A nanobody against a DUF5615 domain-containing protein

The target was a DUF5615 domain-containing protein from Bacteroidota, possibly a single domain of the full chain. The site spanned helices, strands and loops near its N-terminus, with charged side chains alongside aromatic ones.

Target sequence: MKILLDENLPVKLKFNLTEFDTYTVRDMSWNSYKNGALLKAAVENEFICFITSDKNIQFQHKLSELNLSFIILNIKLLKWEYIEPLVEKLKETIKTAEIGKIYSIHN

Starting nanobody: QVQLQESGGGLVQAGGSLRLSCAASGSISRINNMGWYRQAPGKEREFVATIYRDGDTGYADSVKGRFTISRDNAKNTVYLQMNSLKPEDTAVYYCAVIASNPSNPGLVREYWGQGTQVTVSS

Backbone model:
């Protein structure tokens, strides 16, 4: 399963998702891509899931038309300490996530 | 498809130095970043260092100031200079490369080497 982590997430999250084929936006050299271009590039690169902390992604039109699932980490701070407790739930959500659907993960 | 060959491992006394090399060959269109990971017996694989195409680097906290990553883009080769080695550095060291293939140059994958043993005796 090819998984894309949004740029602002700690890189340590990648190293805790080793059972998946996990890449960061920076691994792909997509740091300068705007959201529309980023999501199009992800589909073209055979990503199936995009993980972000940006809640605003859920308000973008036509996400259901993309061949991606979306997972929002609902955290107060972009620090490993706030993400680590969510890792097991995140792994389970990745495995069951449906294409074109948006999932939110809370503490 | 893509082959990664690590070299430079071996046995060294604490305080010593080793230099690891990893050459990438095969069907490679473009290399985005190259890096090193390690795995000690009974432990999970852990990140050591990475170097991006623009030359920027990242290090695990446990190796900062002791290890230096560099790359030779003409040879598709990444190096890890390991100084002030400690017994805790004993592990199999794996090279990893994020690259695209000429048959689908827009498609990027992470490739792994077979590993090279580093053993640091006290």
């Amino acid at each position: 399963m090819k998984i894309l982590l949004d740029e602002n997430l700690p890189v340590k999250l990648k190293f805790n998702l080793t059972e998946f084929d996990t890449y960061t936006v920076r691994d792909m050299s997509w740091n300068s891509y705007k959201n529309g271009a980023l999501l199009k590039a992800a589909v073209e690169n055979e990503f199936i899931c995009f993980i972000t902390s940006d809640k605003n992604i859920q308000f973008q039109h036509k996400l259901s038309e993309l061949n991606l699932s979306f997972i929002i980490l609902n955290i107060k701070l972009l620090k490993w300490e706030y993400i680590e407790p969510l890792v097991e739930k995140l792994k389970e959500t990745i495995k069951t996530a449906e294409i074109g659907k948006i999932y939110s993960i809370h503490n | 498809q893509v082959q990664l060959q690590e070299s430079g491992g071996g046995l060294v006394q604490a305080g010593g130095s080793l230099r690891l090399s990893c050459a990438a060959s095969g069907s490679i269109s473009r290399i985005n970043n190259m890096g090193w990971y390690r795995q000690a017996p009974g432990k999970e694989r852990e990140f050591v260092a990475t170097i991006y195409r623009d030359g920027d680097t990242g290090y695990a906290d446990s190796v900062k100031g002791r290890f230096t990553i560099s790359r030779d883009n003409a040879k598709n080769t990444v190096y890890l200079q390991m100084n002030s080695l400690k017994p805790e550095d004993t592990a199999v060291y794996y090279c990893a490369v994020i690259a695209s293939n000429p048959s689908n140059p827009g498609l990027v994958r992470e490739y792994w080497g077979q590993g090279t043993q580093v053993t640091v005796s006290s």

The structures and all effects on binding were a model's predictions, not measurements. Residues were numbered sequentially along each chain, without an antibody numbering scheme. Each mutant was made from, and compared with, the best nanobody so far, termed the template.

Mutant 1. The edits were Asn33 to Phe (CDR1) and Asp56 to Asn (CDR2). Asn33 had hydrogen-bonded to target Asp27, and Asp56 had formed a salt bridge with target Arg26. With both edits, predicted binding was much poorer. No reliable pose emerged; either lost polar interaction could have been responsible.

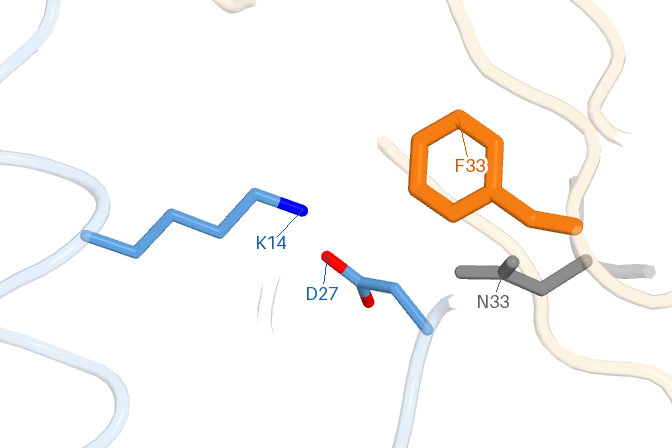
Asn33 to Phe near target Lys14 and Asp27, with the old side chain gray, the new one orange and target residues blue. In every panel, a dashed line is a polar contact in that particular model; some don't hold up in repeat predictions, and the text doesn't count them.

Mutant 2. In CDR3, Arg109 was changed to Leu and Glu110 to Phe. Arg109 had grazed target Tyr23, while Glu110 had paired with target Lys14 and met Tyr23 through packing and a backbone hydrogen bond. The edits likely disfavored complex formation strongly. The nanobody could not be placed reliably, perhaps because hydrophobic side chains suited this charged patch poorly.

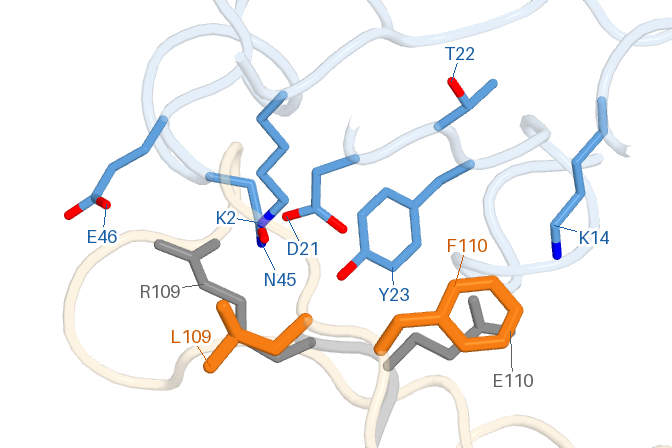
Arg109 to Leu and Glu110 to Phe, overlaid on the earlier pose, near target Lys14, Asp21 and Tyr23.

Mutant 3. Tyr52 to Gly (CDR2) was combined with Leu107 to His (CDR3). Tyr52 had rested against target Arg26, and Leu107 against target Asn45 and Glu46. The predicted affinity trailed the template's. The pose was uncertain, and lost packing at either position may have contributed.

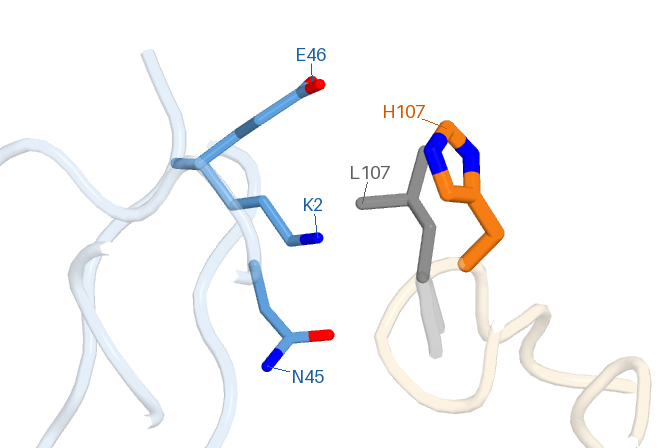
Leu107 to His near target Lys2, Asn45 and Glu46.

Mutant 4. Tyr52, which lay against target Arg26, was changed to Gln. Binding was expected to be much poorer. No dependable complex was modelled; the neutral amide may have been a poor partner for arginine.

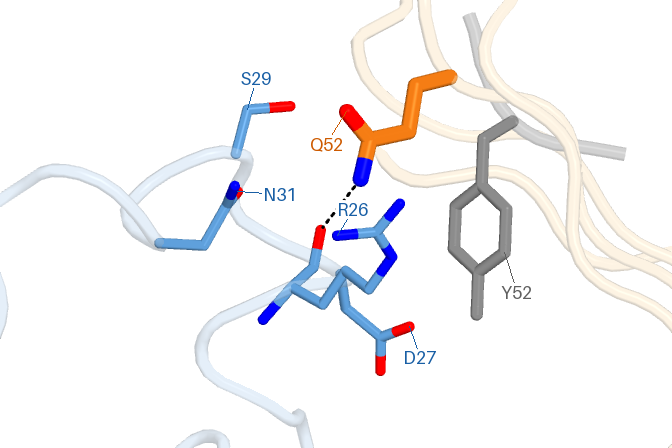
Tyr52 to Gln near target Arg26 and Asp27.

Mutant 5. Leu107 to Arg replaced the side chain packed against target Asn45 and Glu46. The edit was predicted to disfavor complex formation strongly. The pose became uncertain, suggesting that nonpolar packing mattered more here than a charge complementary to Glu46.

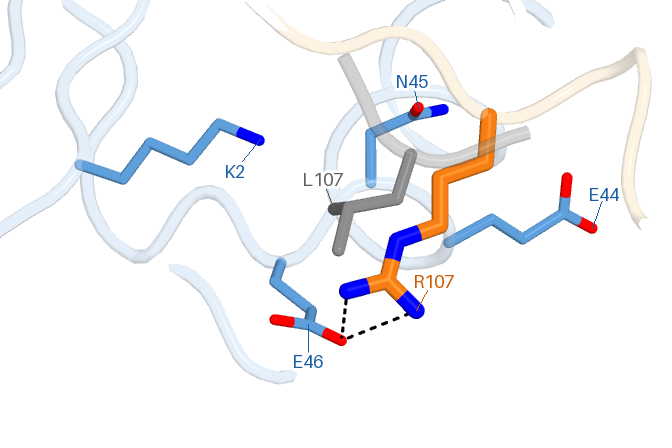
Leu107 to Arg near target Asn45 and Glu46.

Mutant 6. The edits were Ile98 to Met and Leu107 to Ser, both in CDR3. Ile98 had contacted target Tyr23 and Asp27, and Leu107 target Asn45 and Glu46. The computed affinity fell far below the template's. No credible arrangement was found; flexible methionine, small serine or both may have loosened the packing.

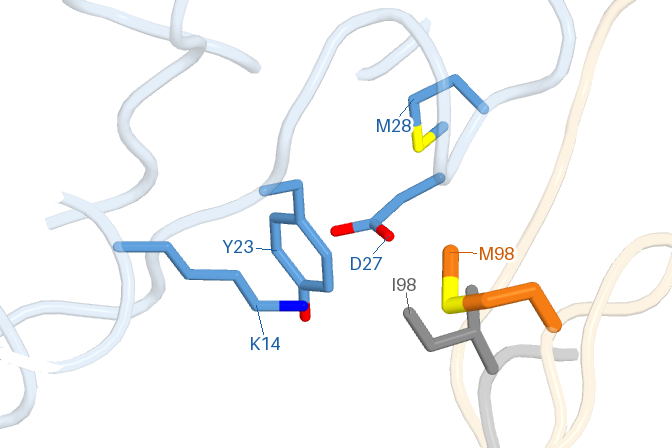
Ile98 to Met near target Tyr23, Asp27 and Met28.

Mutant 7. Asn33, the hydrogen-bond partner of target Asp27, was changed to Phe alone. Predicted binding was much poorer, with no reliable pose. This edit was thus sufficient for a loss like that of mutant 1, probably because a bulky ring cannot donate a hydrogen bond to the carboxylate.

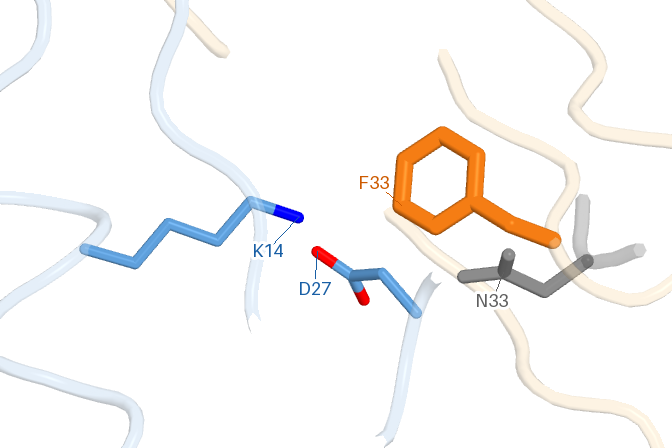
Asn33 to Phe near target Lys14 and Asp27.

Mutant 8. Asp56 to Arg reversed a charge that had paired with target Arg26. The edit likely disfavored complex formation. The placement was uncertain, plausibly because attraction had given way to repulsion.

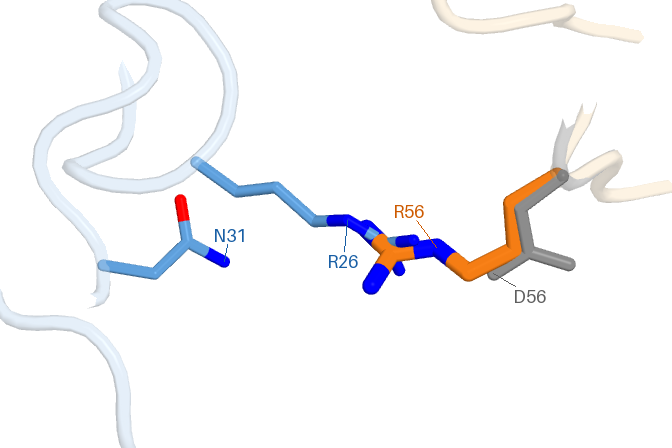
Asp56 to Arg, overlaid on the earlier pose, near target Arg26 and Asn31.

Mutant 9. Tyr52 was changed to Arg and Arg109 to Ser. The former had leaned on target Arg26, and the latter had brushed target Tyr23. The predicted affinity trailed the template's by a wide margin. No convincing pose remained; a positive charge beside Arg26 was a possible cause, although the edits were not separated.

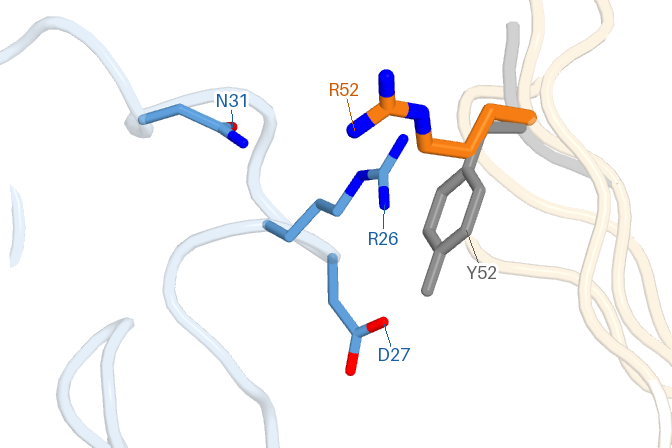
Tyr52 to Arg, overlaid on the earlier pose, near target Arg26 and Asp27.

Mutant 10. Glu110 to Pro replaced the residue that bridged to target Lys14 and bonded through its backbone to target Tyr23. Binding was expected to be much poorer. The complex could not be modelled reliably. Proline lacks both a charge and a backbone NH, so it may have broken both interactions.

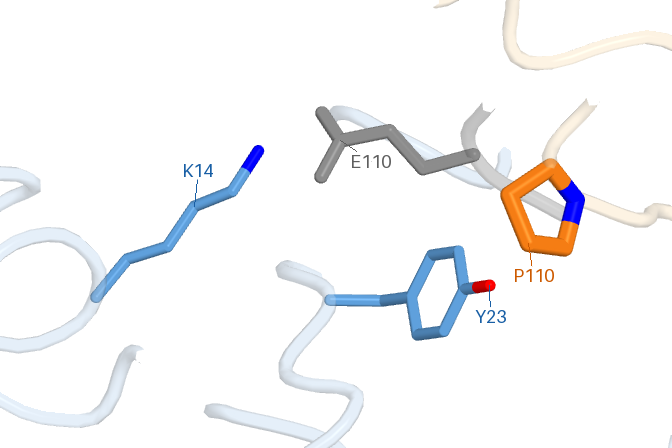
Glu110 to Pro near target Lys14 and Tyr23.

Mutant 11. Asp54 in CDR2, only marginally in contact with target Arg26, was changed to Thr. The edit likely disfavored complex formation strongly, and no trustworthy pose was obtained. So slight a contact did not explain this, although the charge or the loop's shape may have mattered.

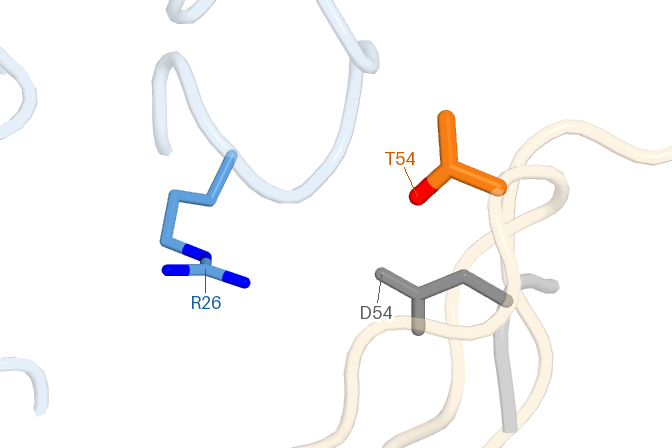
Asp54 to Thr near target Arg26.

Mutant 12. Leu107 was changed to Phe and Val108 to Ile. Leu107 had packed against target Asn45 and Glu46; Val108 had touched target Met28, with backbone hydrogen bonds to target Lys2 and Asn45. The predicted affinity exceeded the template's, and both edits were carried forward. The contacts were unchanged. Larger nonpolar side chains may have filled the space better, but neither could be credited alone.

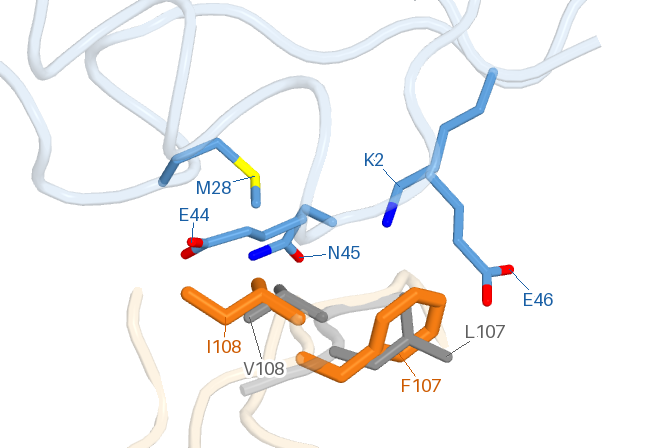
Leu107 to Phe and Val108 to Ile near target Lys2, Met28, Asn45 and Glu46.

Mutant 13. The edit was Glu110 to Arg. In the new template, Glu110 still packed against and bonded to target Tyr23, but lay near the like-charged target Asp21. Predicted binding was much better, and this mutant became the template. Arg110 kept the Tyr23 contacts, formed a salt bridge with Asp21 and hydrogen-bonded to the backbone of target Thr22, apparently outweighing its proximity to the positive target Lys14. Nanobody Asn32 also gained a hydrogen bond to the backbone of target Met28, and framework Arg45 a backbone hydrogen bond to target Thr18.

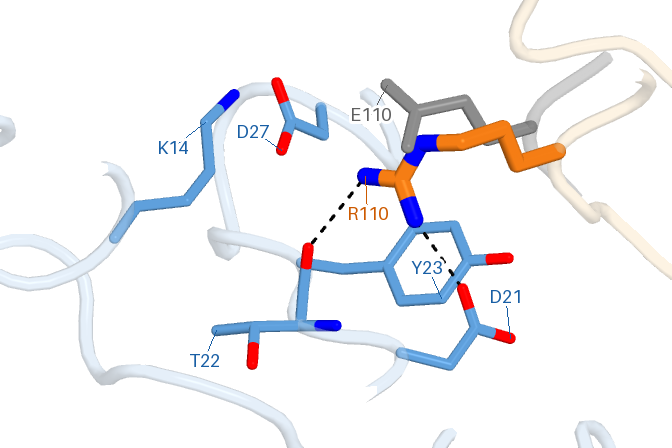
Glu110 to Arg near target Lys14, Asp21, Thr22 and Tyr23.

Mutant 14. Phe107 to Tyr was combined with Arg109 to Pro. Phe107 had rested on target Asn45 and Glu46, and Arg109 had skimmed target Lys2 and Tyr23. The pair likely disfavored complex formation strongly. Tyr107 kept the packing and added a hydrogen bond to Glu46, while Pro109 made no stable contact. Despite new contacts with target Met28 and Ser29, nanobody Asn32 and Asn33 lost their hydrogen bonds to target Asp27, and Arg45 its bond to target Thr18. Proline may have reshaped CDR3 and shifted the nanobody, though its effect was not isolated.

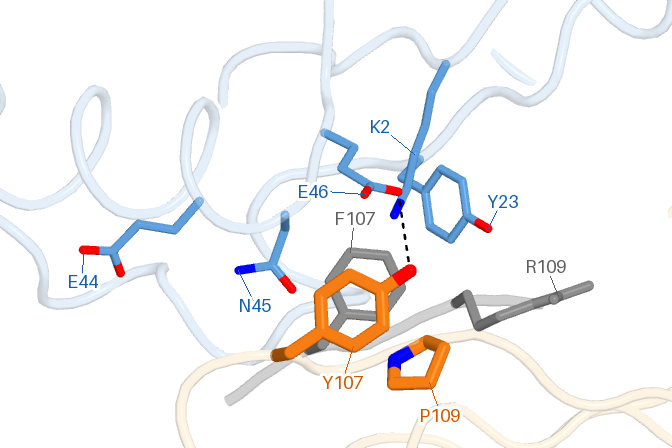
Phe107 to Tyr and Arg109 to Pro near target Lys2, Tyr23, Asn45 and Glu46.

Mutant 15. Asp56 was changed to Ser and Arg110 to Pro. Asp56 had paired with target Arg26, and Arg110 had engaged target Asp21, Thr22 and Tyr23. The computed affinity fell far short of the template's. The pose was unresolved, consistent with removing salt bridges from separate parts of the interface.

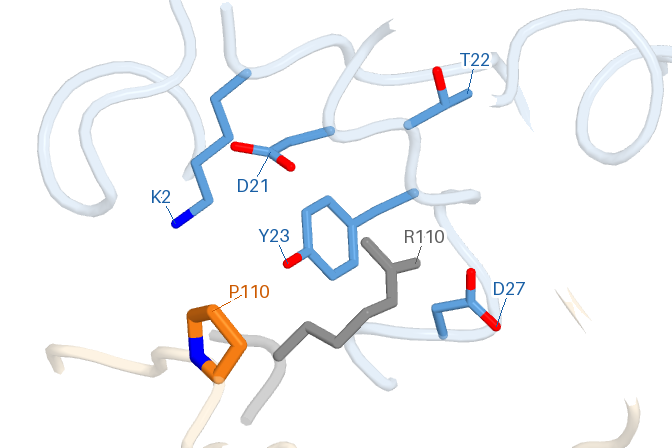
Arg110 to Pro near target Asp21, Thr22 and Tyr23.

Mutant 16. Phe107, packed against target Asn45 and Glu46, and Arg109, lightly touching target Lys2 and Tyr23, were both changed to Ile. Binding was expected to be much poorer. Ile107 only grazed target Glu44 and Asn45, and Ile109 had no persistent partner. Backbone hydrogen bonds from nanobody Arg45, Ile108 and Arg110 to target Thr18, Lys2 and Tyr23, respectively, disappeared. The β-branched side chains may have displaced CDR3.

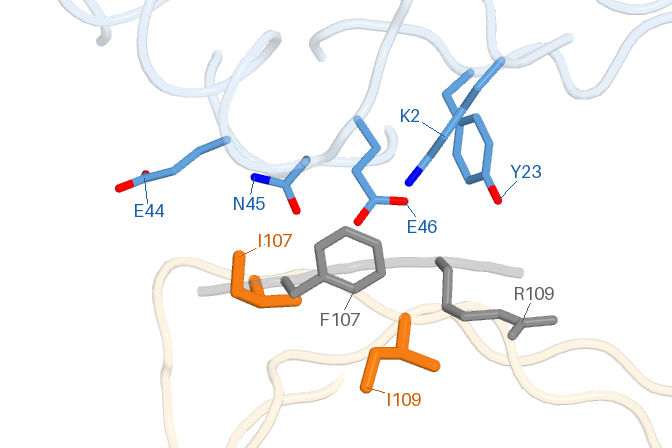
Phe107 to Ile and Arg109 to Ile near target Lys2, Tyr23, Glu44 and Asn45.

Mutant 17. Tyr52, still lying against target Arg26, was changed to Glu. The edit likely left complex formation about unaffected and was not carried forward. Glu52 kept the Arg26 packing but approached the like-charged target Asp27. Nanobody Thr50 gained contact with target Phe15, while Asn32 and Asn33 lost hydrogen bonds to target Met28 and Asp27, respectively. Attraction to Arg26 may have offset these costs, and the stronger template may have been more tolerant than in mutant 4.

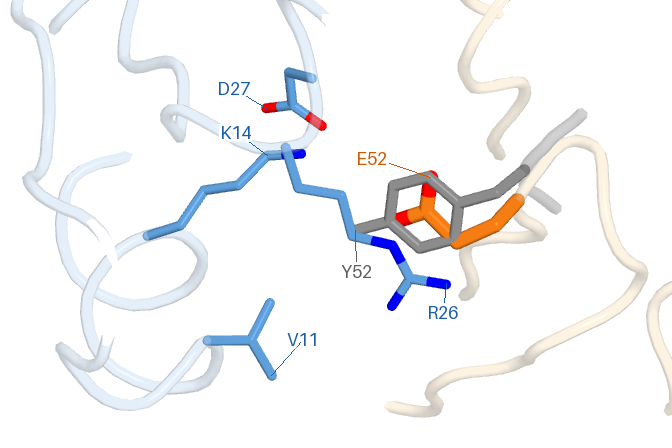
Tyr52 to Glu near target Arg26 and Asp27.

The best design was mutant 13, carrying Leu107 to Phe, Val108 to Ile and Glu110 to Arg. Its interface was confidently modelled, and it was predicted to bind far better than the starting nanobody.

Final nanobody: QVQLQESGGGLVQAGGSLRLSCAASGSISRINNMGWYRQAPGKEREFVATIYRDGDTGYADSVKGRFTISRDNAKNTVYLQMNSLKPEDTAVYYCAVIASNPSNPGFIRRYWGQGTQVTVSS

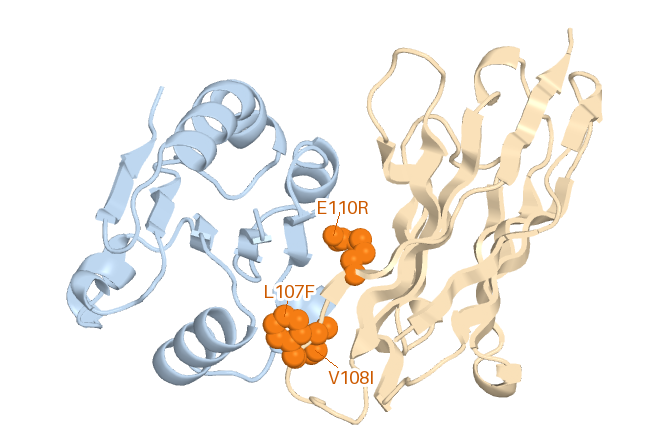
The final complex, with the target pale blue, the nanobody pale orange and side chains differing from the start as orange spheres.

The predictions favored a nanobody whose CDR3 combined backbone hydrogen bonds to target Lys2, Tyr23 and Asn45 with nonpolar packing from Ile98, Phe107 and Ile108. Arg110, facing target Asp21, gave the clearest gain. In CDR2, they favored Asp54 and Asp56, both salt-bridged to target Arg26 in the final model, and Tyr or Glu at position 52. In CDR1, they favored the small hydrogen-bond donor Asn33 opposite target Asp27. Framework Phe47 against target Phe15 and Asp61 paired with target Lys12 also contributed contacts, but were never varied.

The predictions disfavored Phe at nanobody position 33, Gln at 52, Thr at 54, Arg at 56 or 107, and Pro at 110. Every mutant that replaced Arg109 also fared much worse, although each carried a second edit.